Side-chain replacements in a nanobody designed against human Cadherin-6

The target, a cadherin domain of human Cadherin-6, has the sequence: SKLAYILQIREDAQINTTIGSVTAQDPDAARNPVKYSVDRHTDMDRIFNIDSGNGSIFTSKLLDRETLLWHNITVIATEINNPKQSSRVPLYIKVLDVNDNAP

The starting binder, a nanobody (VHH) of 123 residues, has the sequence: QVQLVESGGGLVQAGGSLRLSCAASGRTFSTLPMAWFRQAPGKEREFVAAVPGSPFTEYADSVKGRFTISRDNAKNTVFLQMNSLKPEDTAVYYCAADDGSGPIYRAGDYNYWGQGTQVTVSS

Backbone model:
């Protein structure tokens, strides 16, 4: 019943690369529209961002796998019609090694 | 190929403790997301706990505060320390591993499974 996601991104990803999407809406639950944001305290370097409407997650800075193999950021989904109601969705983002130039 | 073998199950009285182990073998298992699921008779397999990546952990609400998942990469082993056991914890416990993306709690997204170990908690 808890929502949390694992996502993957190549270490050589350009800025504005989409890495995946999340939803805070259970298909069996009430469908109150939400807006998405990143809890900036979990991503102080502002490496990731999220589309507030559709939950698409993308890069805002180049990745450095030698610094971190995993990022743990939190997405906040806030009900548009009831902003005091929000949920927190952990994301575990694995930076993939792309050390080969070919095949 | 990753092979997973669970151990440590058994019969224990309510309030007691057990420690489950999941030994992984294969070439690439130290970085895999790993999880424990359980299945009681007549019920669907349900999420218990996960270690998505070191040092991160996630727990089902029903076990949070009582169970602790941990990973020893040197031994290629994931553990589930189960404290304050209750009769409703009775189930076959399965170790699972995933090499993809998606929700952590969904059993259908895990590619590798052990054969399971029985945990029985008597009142």
């Amino acid at each position: 019943s808890k929502l949390a996601y694992i996502l993957q991104i190549r270490e050589d990803a350009q800025i504005n690369t989409t890495i995946g999407s999340v939803t805070a809406q259970d298909p069996d639950a009430a469908r109150n529209p939400v807006k998405y944001s990143v809890d900036r305290h979990t991503d102080m370097d502002r490496i990731f961002n999220i589309d507030s409407g559709n939950g698409s997650i993308f890069t805002s800075k180049l990745l450095d796998r030698e610094t971190l193999l995993w990022h743990n950021i939190t997405v906040i989904a806030t009900e548009i019609n009831n902003p005091k109601q929000s949920s927190r969705v952990p994301l575990y983002i694995k930076v993939l090694d792309v050390n080969d130039n070919a095949p | 190929q990753v092979q997973l073998v669970e151990s440590g199950g058994g019969l224990v009285q309510a309030g007691g403790s057990l420690r489950l182990s999941c030994a992984a073998s294969g070439r690439t298992f130290s970085t895999l997301p790993m999880a424990w699921f359980r299945q009681a008779p007549g019920k669907e397999r349900e999420f218990v706990a996960a270690v998505p990546g070191s040092p991160f952990t996630e727990y089902a609400d029903s076990v949070k505060g009582r169970f602790t998942i941990s990973r020893d990469n040197a031994k290629n082993t994931v553990f589930l320390q189960m404290n304050s056991l209750k009769p409703e914890d009775t189930a076959v416990y399965y170790c699972a591993a995933d090499d993809g993306s998606g929700p952590i709690y969904r059993a259908g997204d895990y590619n590798y499974w052990g054969q399971g170990t029985q945990v029985t908690v008597s009142s």

Residues are numbered sequentially along each chain, not by an antibody scheme. The site spans the target's Lys2 to Gln8, a stretch that passes from loop into strand, together with Leu69, Trp70, Asn72, Pro90, Tyr92 and Lys94. All structures and outcomes here are computed, and none has been measured in an experiment.

At the start, the binder's CDR3 runs alongside the target strand, with Gly102 and Ile104 forming backbone hydrogen bonds to target Ile6 and Ala4. Pro33 of CDR1 rests on target Ile6 and Trp70, while Pro52, Phe56 and Glu58 of CDR2 gather around target Tyr92. Each step modifies the best design so far, called the current lead.

Step 1. Applied to the starting design, D99I is predicted to favor binding. In CDR3, Asp99 only grazes target Gln8, whereas Ile99 packs against target Ile6, and binder Ser101 now rests on target Leu7. A branched hydrocarbon probably suits this nonpolar patch better than a carboxylate, which is costly to remove from water. The variant becomes the current lead.

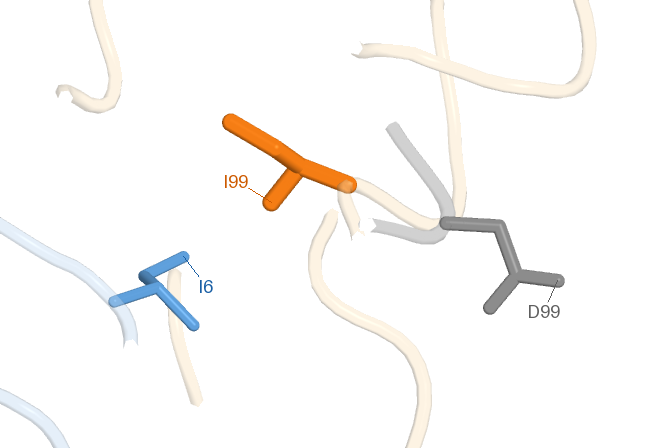
The D99I replacement beside target Ile6, with the old side chain in gray, the new one in orange and the target in blue. Throughout, dashed lines are the polar contacts of just the one model drawn; the text counts only contacts that most of the models share.

Step 2. If the binder takes on S101Y, its engagement with the target is expected to be impaired. Ser101 of CDR3 packs on target Leu7 and hydrogen-bonds to the backbone of target Gln8, while Tyr101 merely brushes Ile6, Leu7 and Gln8. The ring may be too bulky to settle so close to the strand. Serine stays.

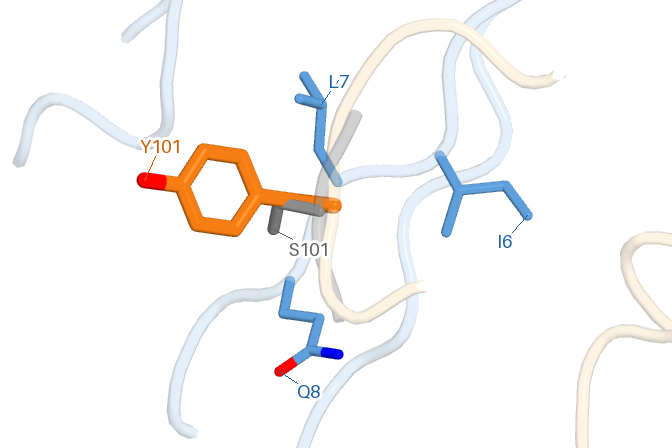
S101Y with target Ile6, Leu7 and Gln8.

Step 3. The P103R variant is predicted to engage the target more strongly than the current lead, and is carried forward. Both residues at this CDR3 position pack on target Tyr5, but arginine offers a long, flexible chain with a cationic tip, well suited to an aromatic ring. Elsewhere, binder Phe56 reaches target Trp70, binder Ile104 reaches target Tyr5, and framework Asp61 forms a salt bridge with target Lys2. Although binder Gly100 loses its backbone hydrogen bond to target Gln8, the nanobody seems better seated overall.

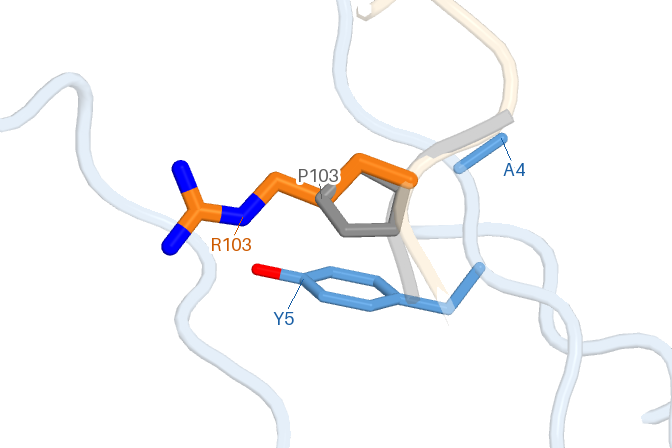
P103R with target Ala4 and Tyr5.

Step 4. For P52I, E58Q and I99D together, predicted binding is essentially unchanged. In CDR2, Ile52 adds target Trp70 to the proline's contacts with Ile6 and Tyr92, and Gln58 preserves the glutamate's packing and hydrogen bond with target Tyr92. Asp99 gives up target Ile6, while binder Tyr105 picks up target Leu3. Gains and losses may cancel, though this step alone cannot separate them. None of the replacements is kept.

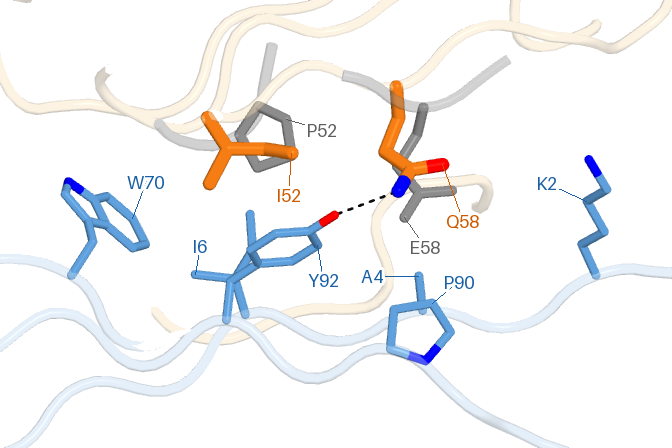
P52I and E58Q among target residues including Ile6, Trp70 and Tyr92.

Step 5. Applied to the current lead, S101P is computed to be about neutral for binding, and is not adopted. Pro101 loses the serine's hydrogen bond to target Gln8 and its packing on Leu7, touching the strand only lightly. Those contacts therefore appear dispensable, which points to size as the likelier problem with tyrosine in step 2.

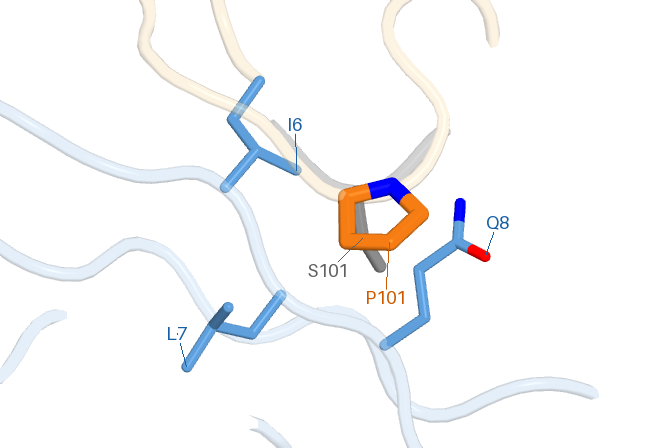
S101P with target Ile6, Leu7 and Gln8.

Step 6. With I99D alone, the binder's engagement is predicted to be impaired. The packing of Ile99 on target Ile6 gives way to an aspartate's glancing contact with target Gln8. This mirrors step 1 and suggests that something in step 4 offsets a real cost. Isoleucine is retained.

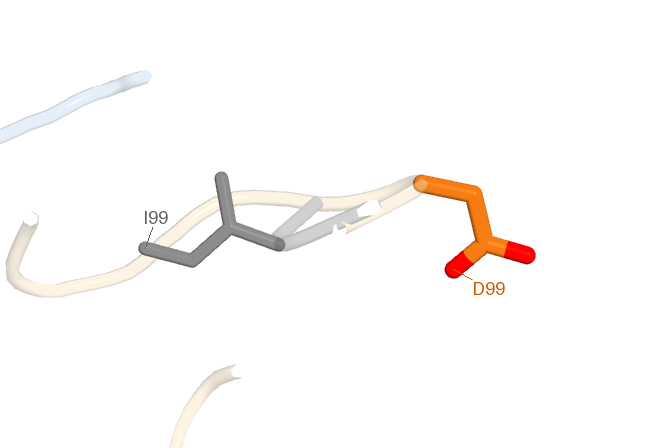
I99D, with the old binder laid onto the new pose and no target residue near enough to be drawn.

Step 7. The P52I variant is modelled as binding more strongly than the current lead, and replaces it. Pro52 contacts target Ile6 and Tyr92, and Ile52 reaches Trp70 as well. The larger aliphatic side chain probably fills the space between these hydrophobic residues more completely, making it a plausible source of the compensation in step 4.

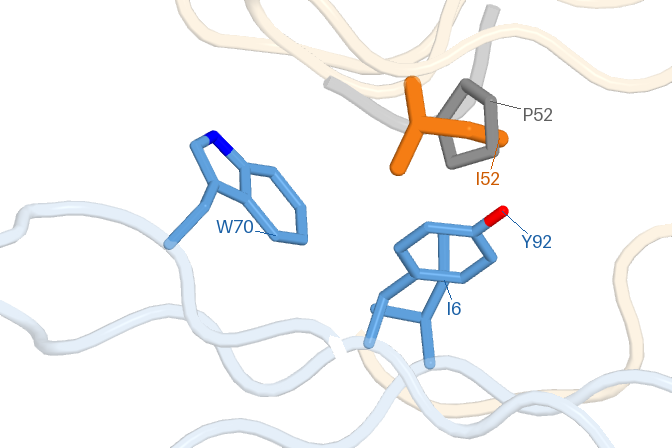
P52I with target Ile6, Trp70 and Tyr92.

Step 8. For G102R, predicted binding is greatly weakened. Gly102 of CDR3 pairs with the backbone of target Ile6, but with arginine there the complex cannot be modelled reliably, so no new contacts can be described. One possibility is that this closely paired segment accommodates a long side chain poorly. Glycine stays.

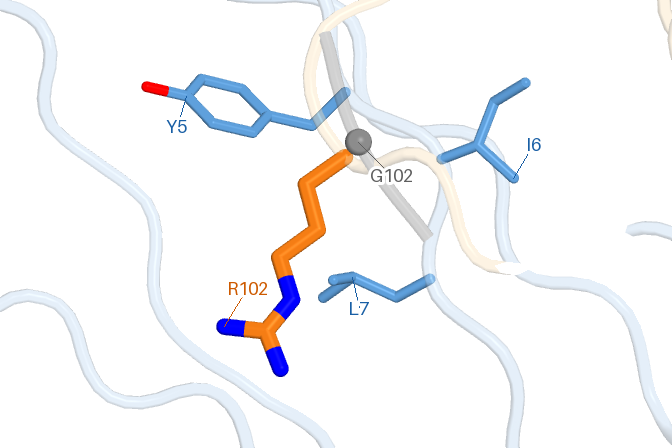
G102R with target Tyr5, Ile6 and Leu7.

Step 9. Applied to the current lead, R103F is predicted to disfavor binding heavily, and is discarded. Phe103 still packs on target Tyr5 and also reaches target Gln25. However, binder Asp61 loses its salt bridge to target Lys2, and binder Ser101 and Ile104 leave target Leu7 and Tyr5, respectively. The rigid ring may shift the binder's seating, so contact with Tyr5 is apparently not sufficient.

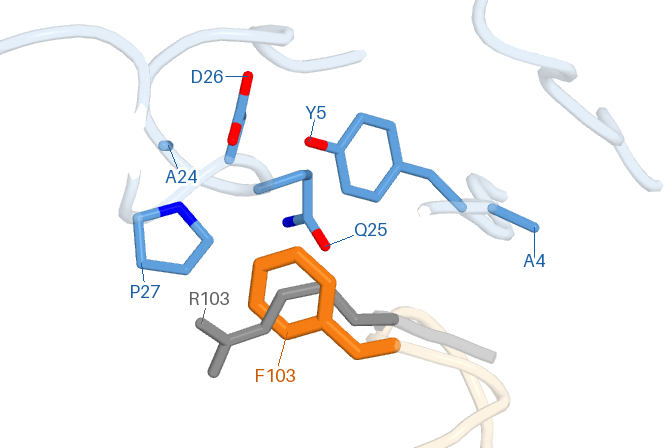
R103F with target Tyr5, Gln25 and their neighbors.

Step 10. If the binder takes on S54E, its predicted engagement is preserved. Neither serine nor glutamate at this CDR2 position makes a lasting contact with the target, so the added charge probably faces solvent. The current lead stands.

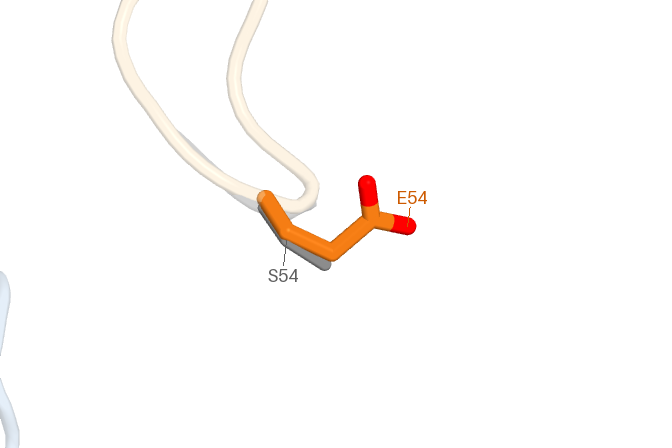
S54E, with no target residue near enough to be drawn.

Step 11. The I99T variant is predicted to engage the target far less strongly than the current lead. Thr99 barely reaches target Ile6, on which Ile99 packs, and a new contact between binder Tyr105 and target Leu3 does not compensate. Threonine is also branched, but shorter and more polar, so nonpolar reach seems to be what counts. Ile99 remains.

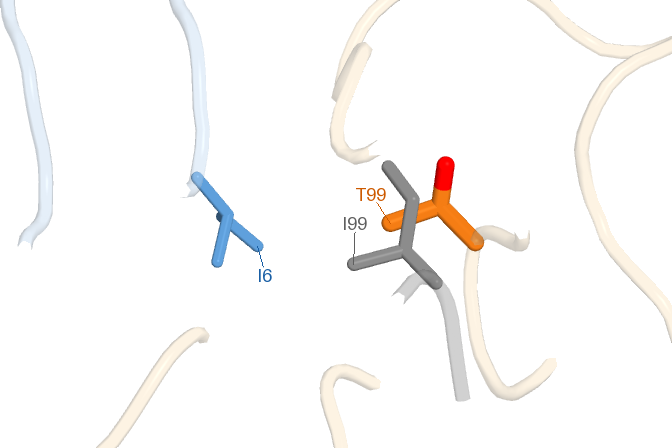
I99T with target Ile6.

Step 12. For E58Y, computed binding falls sharply, and the replacement is dropped. Glu58 packs against target Tyr92 and hydrogen-bonds to it, whereas Tyr58 lies on target Lys2 and Ala4; binder Tyr105 again gains target Leu3. Since glutamine keeps the Tyr92 interactions in step 4, their loss is a likelier cause than the loss of charge.

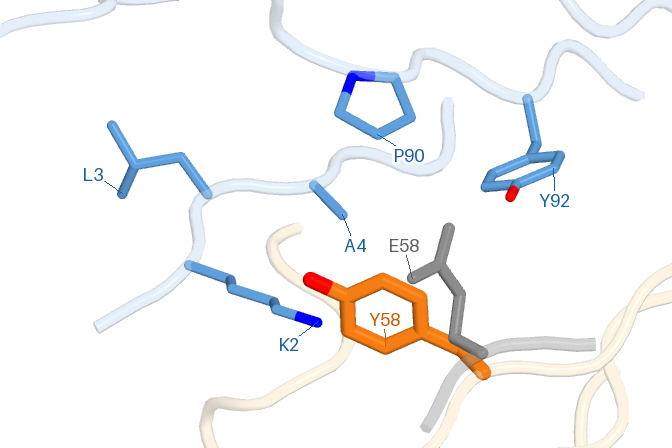
E58Y with target residues including Lys2, Ala4 and Tyr92.

Step 13. Applied together, D98M, S101P and I104V in CDR3 are predicted to favor binding, and all enter the current lead. Asp98 has no stable contact, but Met98 packs on target Ile6 as binder Ile99 leaves it and forms a backbone hydrogen bond to target Gln8. Pro101 packs on target Leu7 and Gln8. Val104 releases target Tyr5 and Tyr92, yet keeps its packing on Ala4 and Ile6 and its backbone bond to Ala4. Binder Tyr59 gains a backbone hydrogen bond to target Lys2, and binder Tyr105 meets target Leu3. Methionine suits the nonpolar Ile6, but no single replacement can be credited.

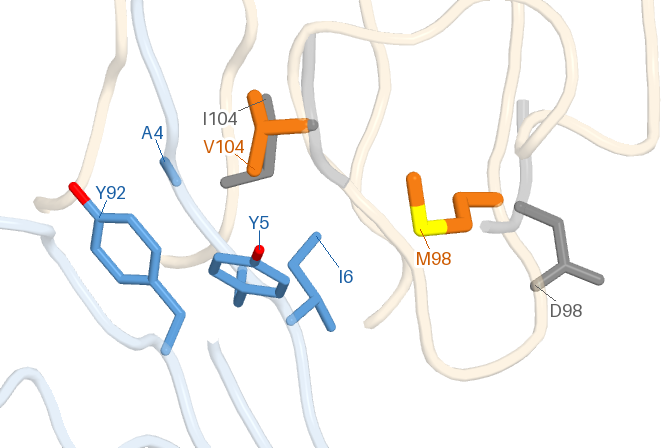
I104V and D98M with target Ala4, Tyr5, Ile6 and Tyr92.

Step 14. If the new lead takes on S54E, its engagement is again expected to be preserved. Binder position 54 still lacks a persistent partner on the target with either side chain, and the replacement is not kept.

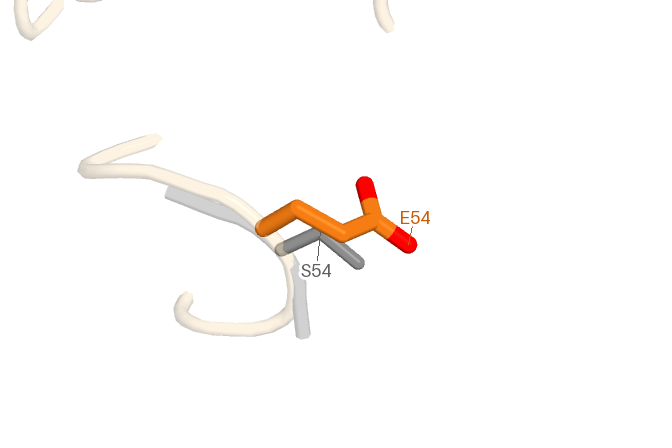
S54E, with no target residue within drawing range.

Step 15. The variant combining S30D and P33A in CDR1 with S54E and P55G in CDR2 is predicted to bind more strongly, and becomes the current lead. Ala33 only grazes target Ile6, giving up the proline's packing on Ile6 and Trp70, while binder Leu32 now packs on target Ile6, Gln8 and Trp70. Glu54 brushes target Leu69 and Trp70; positions 30 and 55 remain out of steady contact. Backbone hydrogen bonds from binder Thr31 to target Lys94 and from binder Ile99 to target Gln8 disappear. Removing the prolines may let the loops resettle and bring leucine onto the hydrophobic patch, but the individual contributions are unresolved.

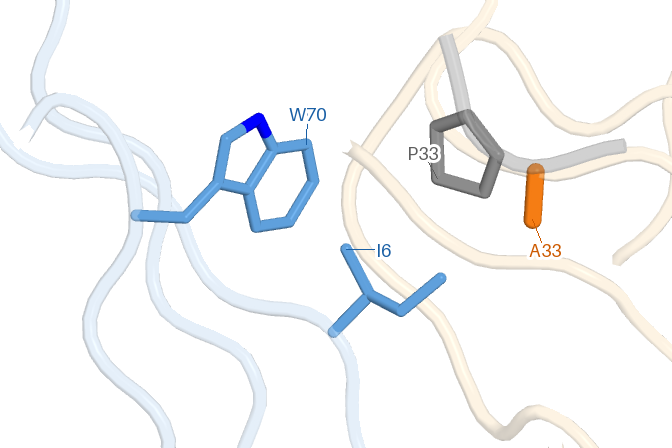
P33A with target Ile6 and Trp70.

Step 16. For L32M, F56K, E58M and R103M together, predicted binding is weakened, and the set is rejected. Met32 matches the leucine's contacts, and Met103 stays on target Tyr5. Lys56 keeps target Tyr92 but loses Trp70 and Asn72, while Met58 packs on target Ala4 and Tyr92 without the glutamate's hydrogen bond. Binder Tyr105 loses a hydrogen bond to target Lys2, although binder Asp30 gains a salt bridge to target Lys94. The missing hydrogen bonds may matter, but the cost cannot be assigned to one replacement.

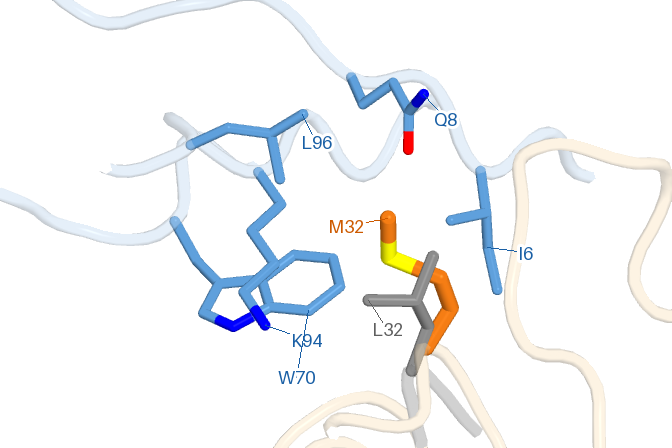
L32M with target Ile6, Gln8, Trp70, Lys94 and Leu96.

Step 17. Applied to the current lead, G102R is predicted to disfavor binding severely. This time Arg102 keeps the backbone hydrogen bond to target Ile6, but binder Met98 loses its packing on that residue as binder Pro101 gains target Leu7. These modest shifts do not fully explain so large a drop, though they would fit a loop strained by the added side chain. Glycine is retained.

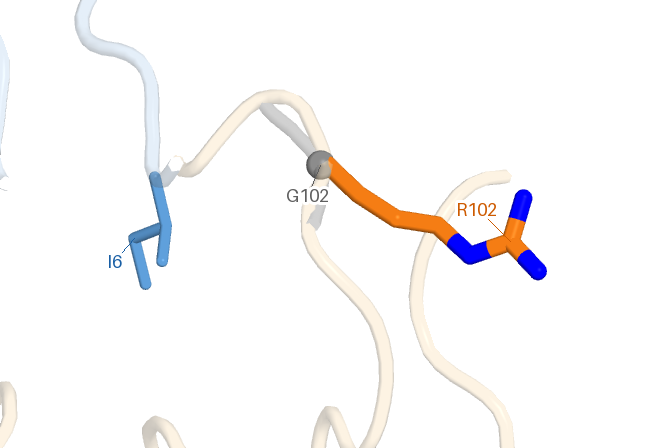
G102R with target Ile6.

Step 18. If the binder takes on F56P, its modelled engagement is about the same. Pro56 keeps target Tyr92 but lacks the phenylalanine's contacts with Trp70 and Asn72, and binder Leu32 leaves target Gln8. The ring's wider reach thus seems inessential, which cautions against blaming its loss for step 16. The current lead keeps Phe56.

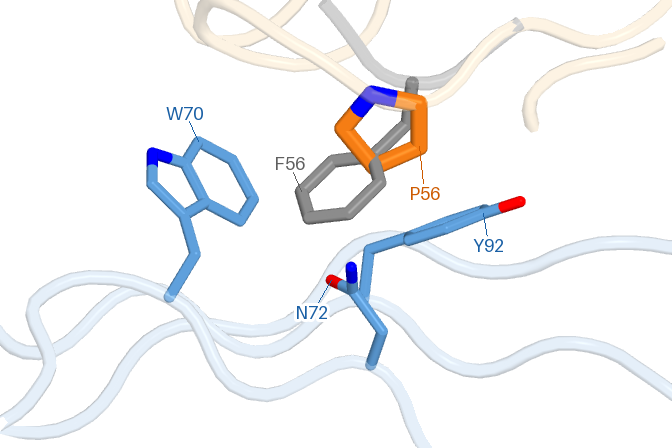
F56P with target Trp70, Asn72 and Tyr92.

Step 19. The variant carrying E54Y, P101H and Y105L is predicted to engage the target far less strongly, and is set aside. Tyr54 makes no steady contact, and His101 packs on target Leu7 instead of Gln8. In CDR3, Tyr105 hydrogen-bonds to target Lys2 and covers Lys2, Leu3 and Ala4, whereas Leu105 only packs on Lys2. The salt bridge to that lysine passes from binder Asp61 to Glu58. Both the reduced coverage and another aromatic ring at position 101 could contribute, but neither is isolated.

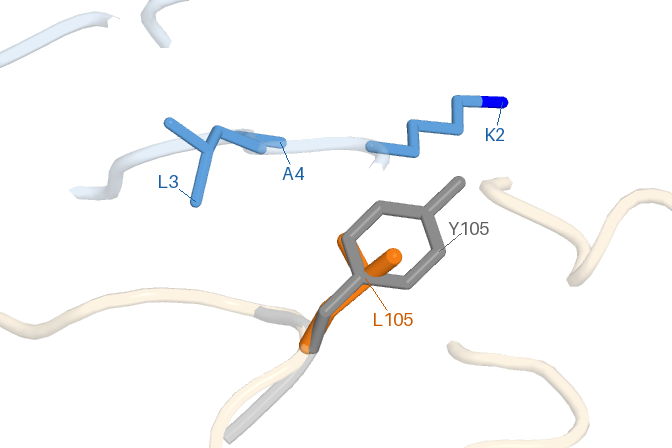
Y105L with target Lys2, Leu3 and Ala4.

The best design overall is the lead from step 15, which carries S30D, P33A, P52I, S54E, P55G, D98M, D99I, S101P, P103R and I104V. It is predicted to bind far better than the starting nanobody, through a confidently modelled interface.

Its sequence is: QVQLVESGGGLVQAGGSLRLSCAASGRTFDTLAMAWFRQAPGKEREFVAAVIGEGFTEYADSVKGRFTISRDNAKNTVFLQMNSLKPEDTAVYYCAAMIGPGRVYRAGDYNYWGQGTQVTVSS

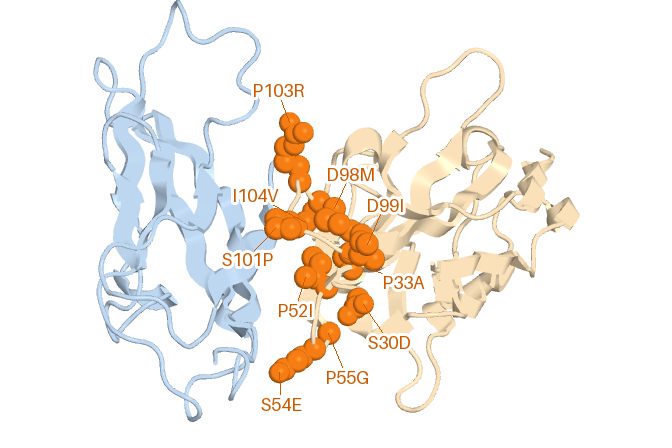
The whole final complex, with the target in pale blue, the binder in pale orange and the side chains that differ from the start as orange spheres.

The predictions favor a binder that pairs its CDR3 backbone with target Ala4 and Ile6, through Val104 and Gly102, and surrounds target Ile6 and the adjoining Trp70 and Tyr92 with nonpolar side chains. The clearest evidence is for isoleucine at binder positions 52 and 99, although Met98 later takes over the latter's contact. Leu32, Met98 and Val104 fit the same pattern but are supported only in combination. Arginine is preferred at position 103, against target Tyr5, and position 58 appears to need a polar group that can hydrogen-bond to target Tyr92. Binder Tyr59, Asp61 and Tyr105 supply polar partners for target Lys2.

The same predictions argue against aspartate or threonine at binder position 99, tyrosine at 58 or 101, arginine at 102 and phenylalanine at 103. They leave more freedom at position 54, which accepts serine or glutamate, and at positions 56 and 101, which both tolerate proline.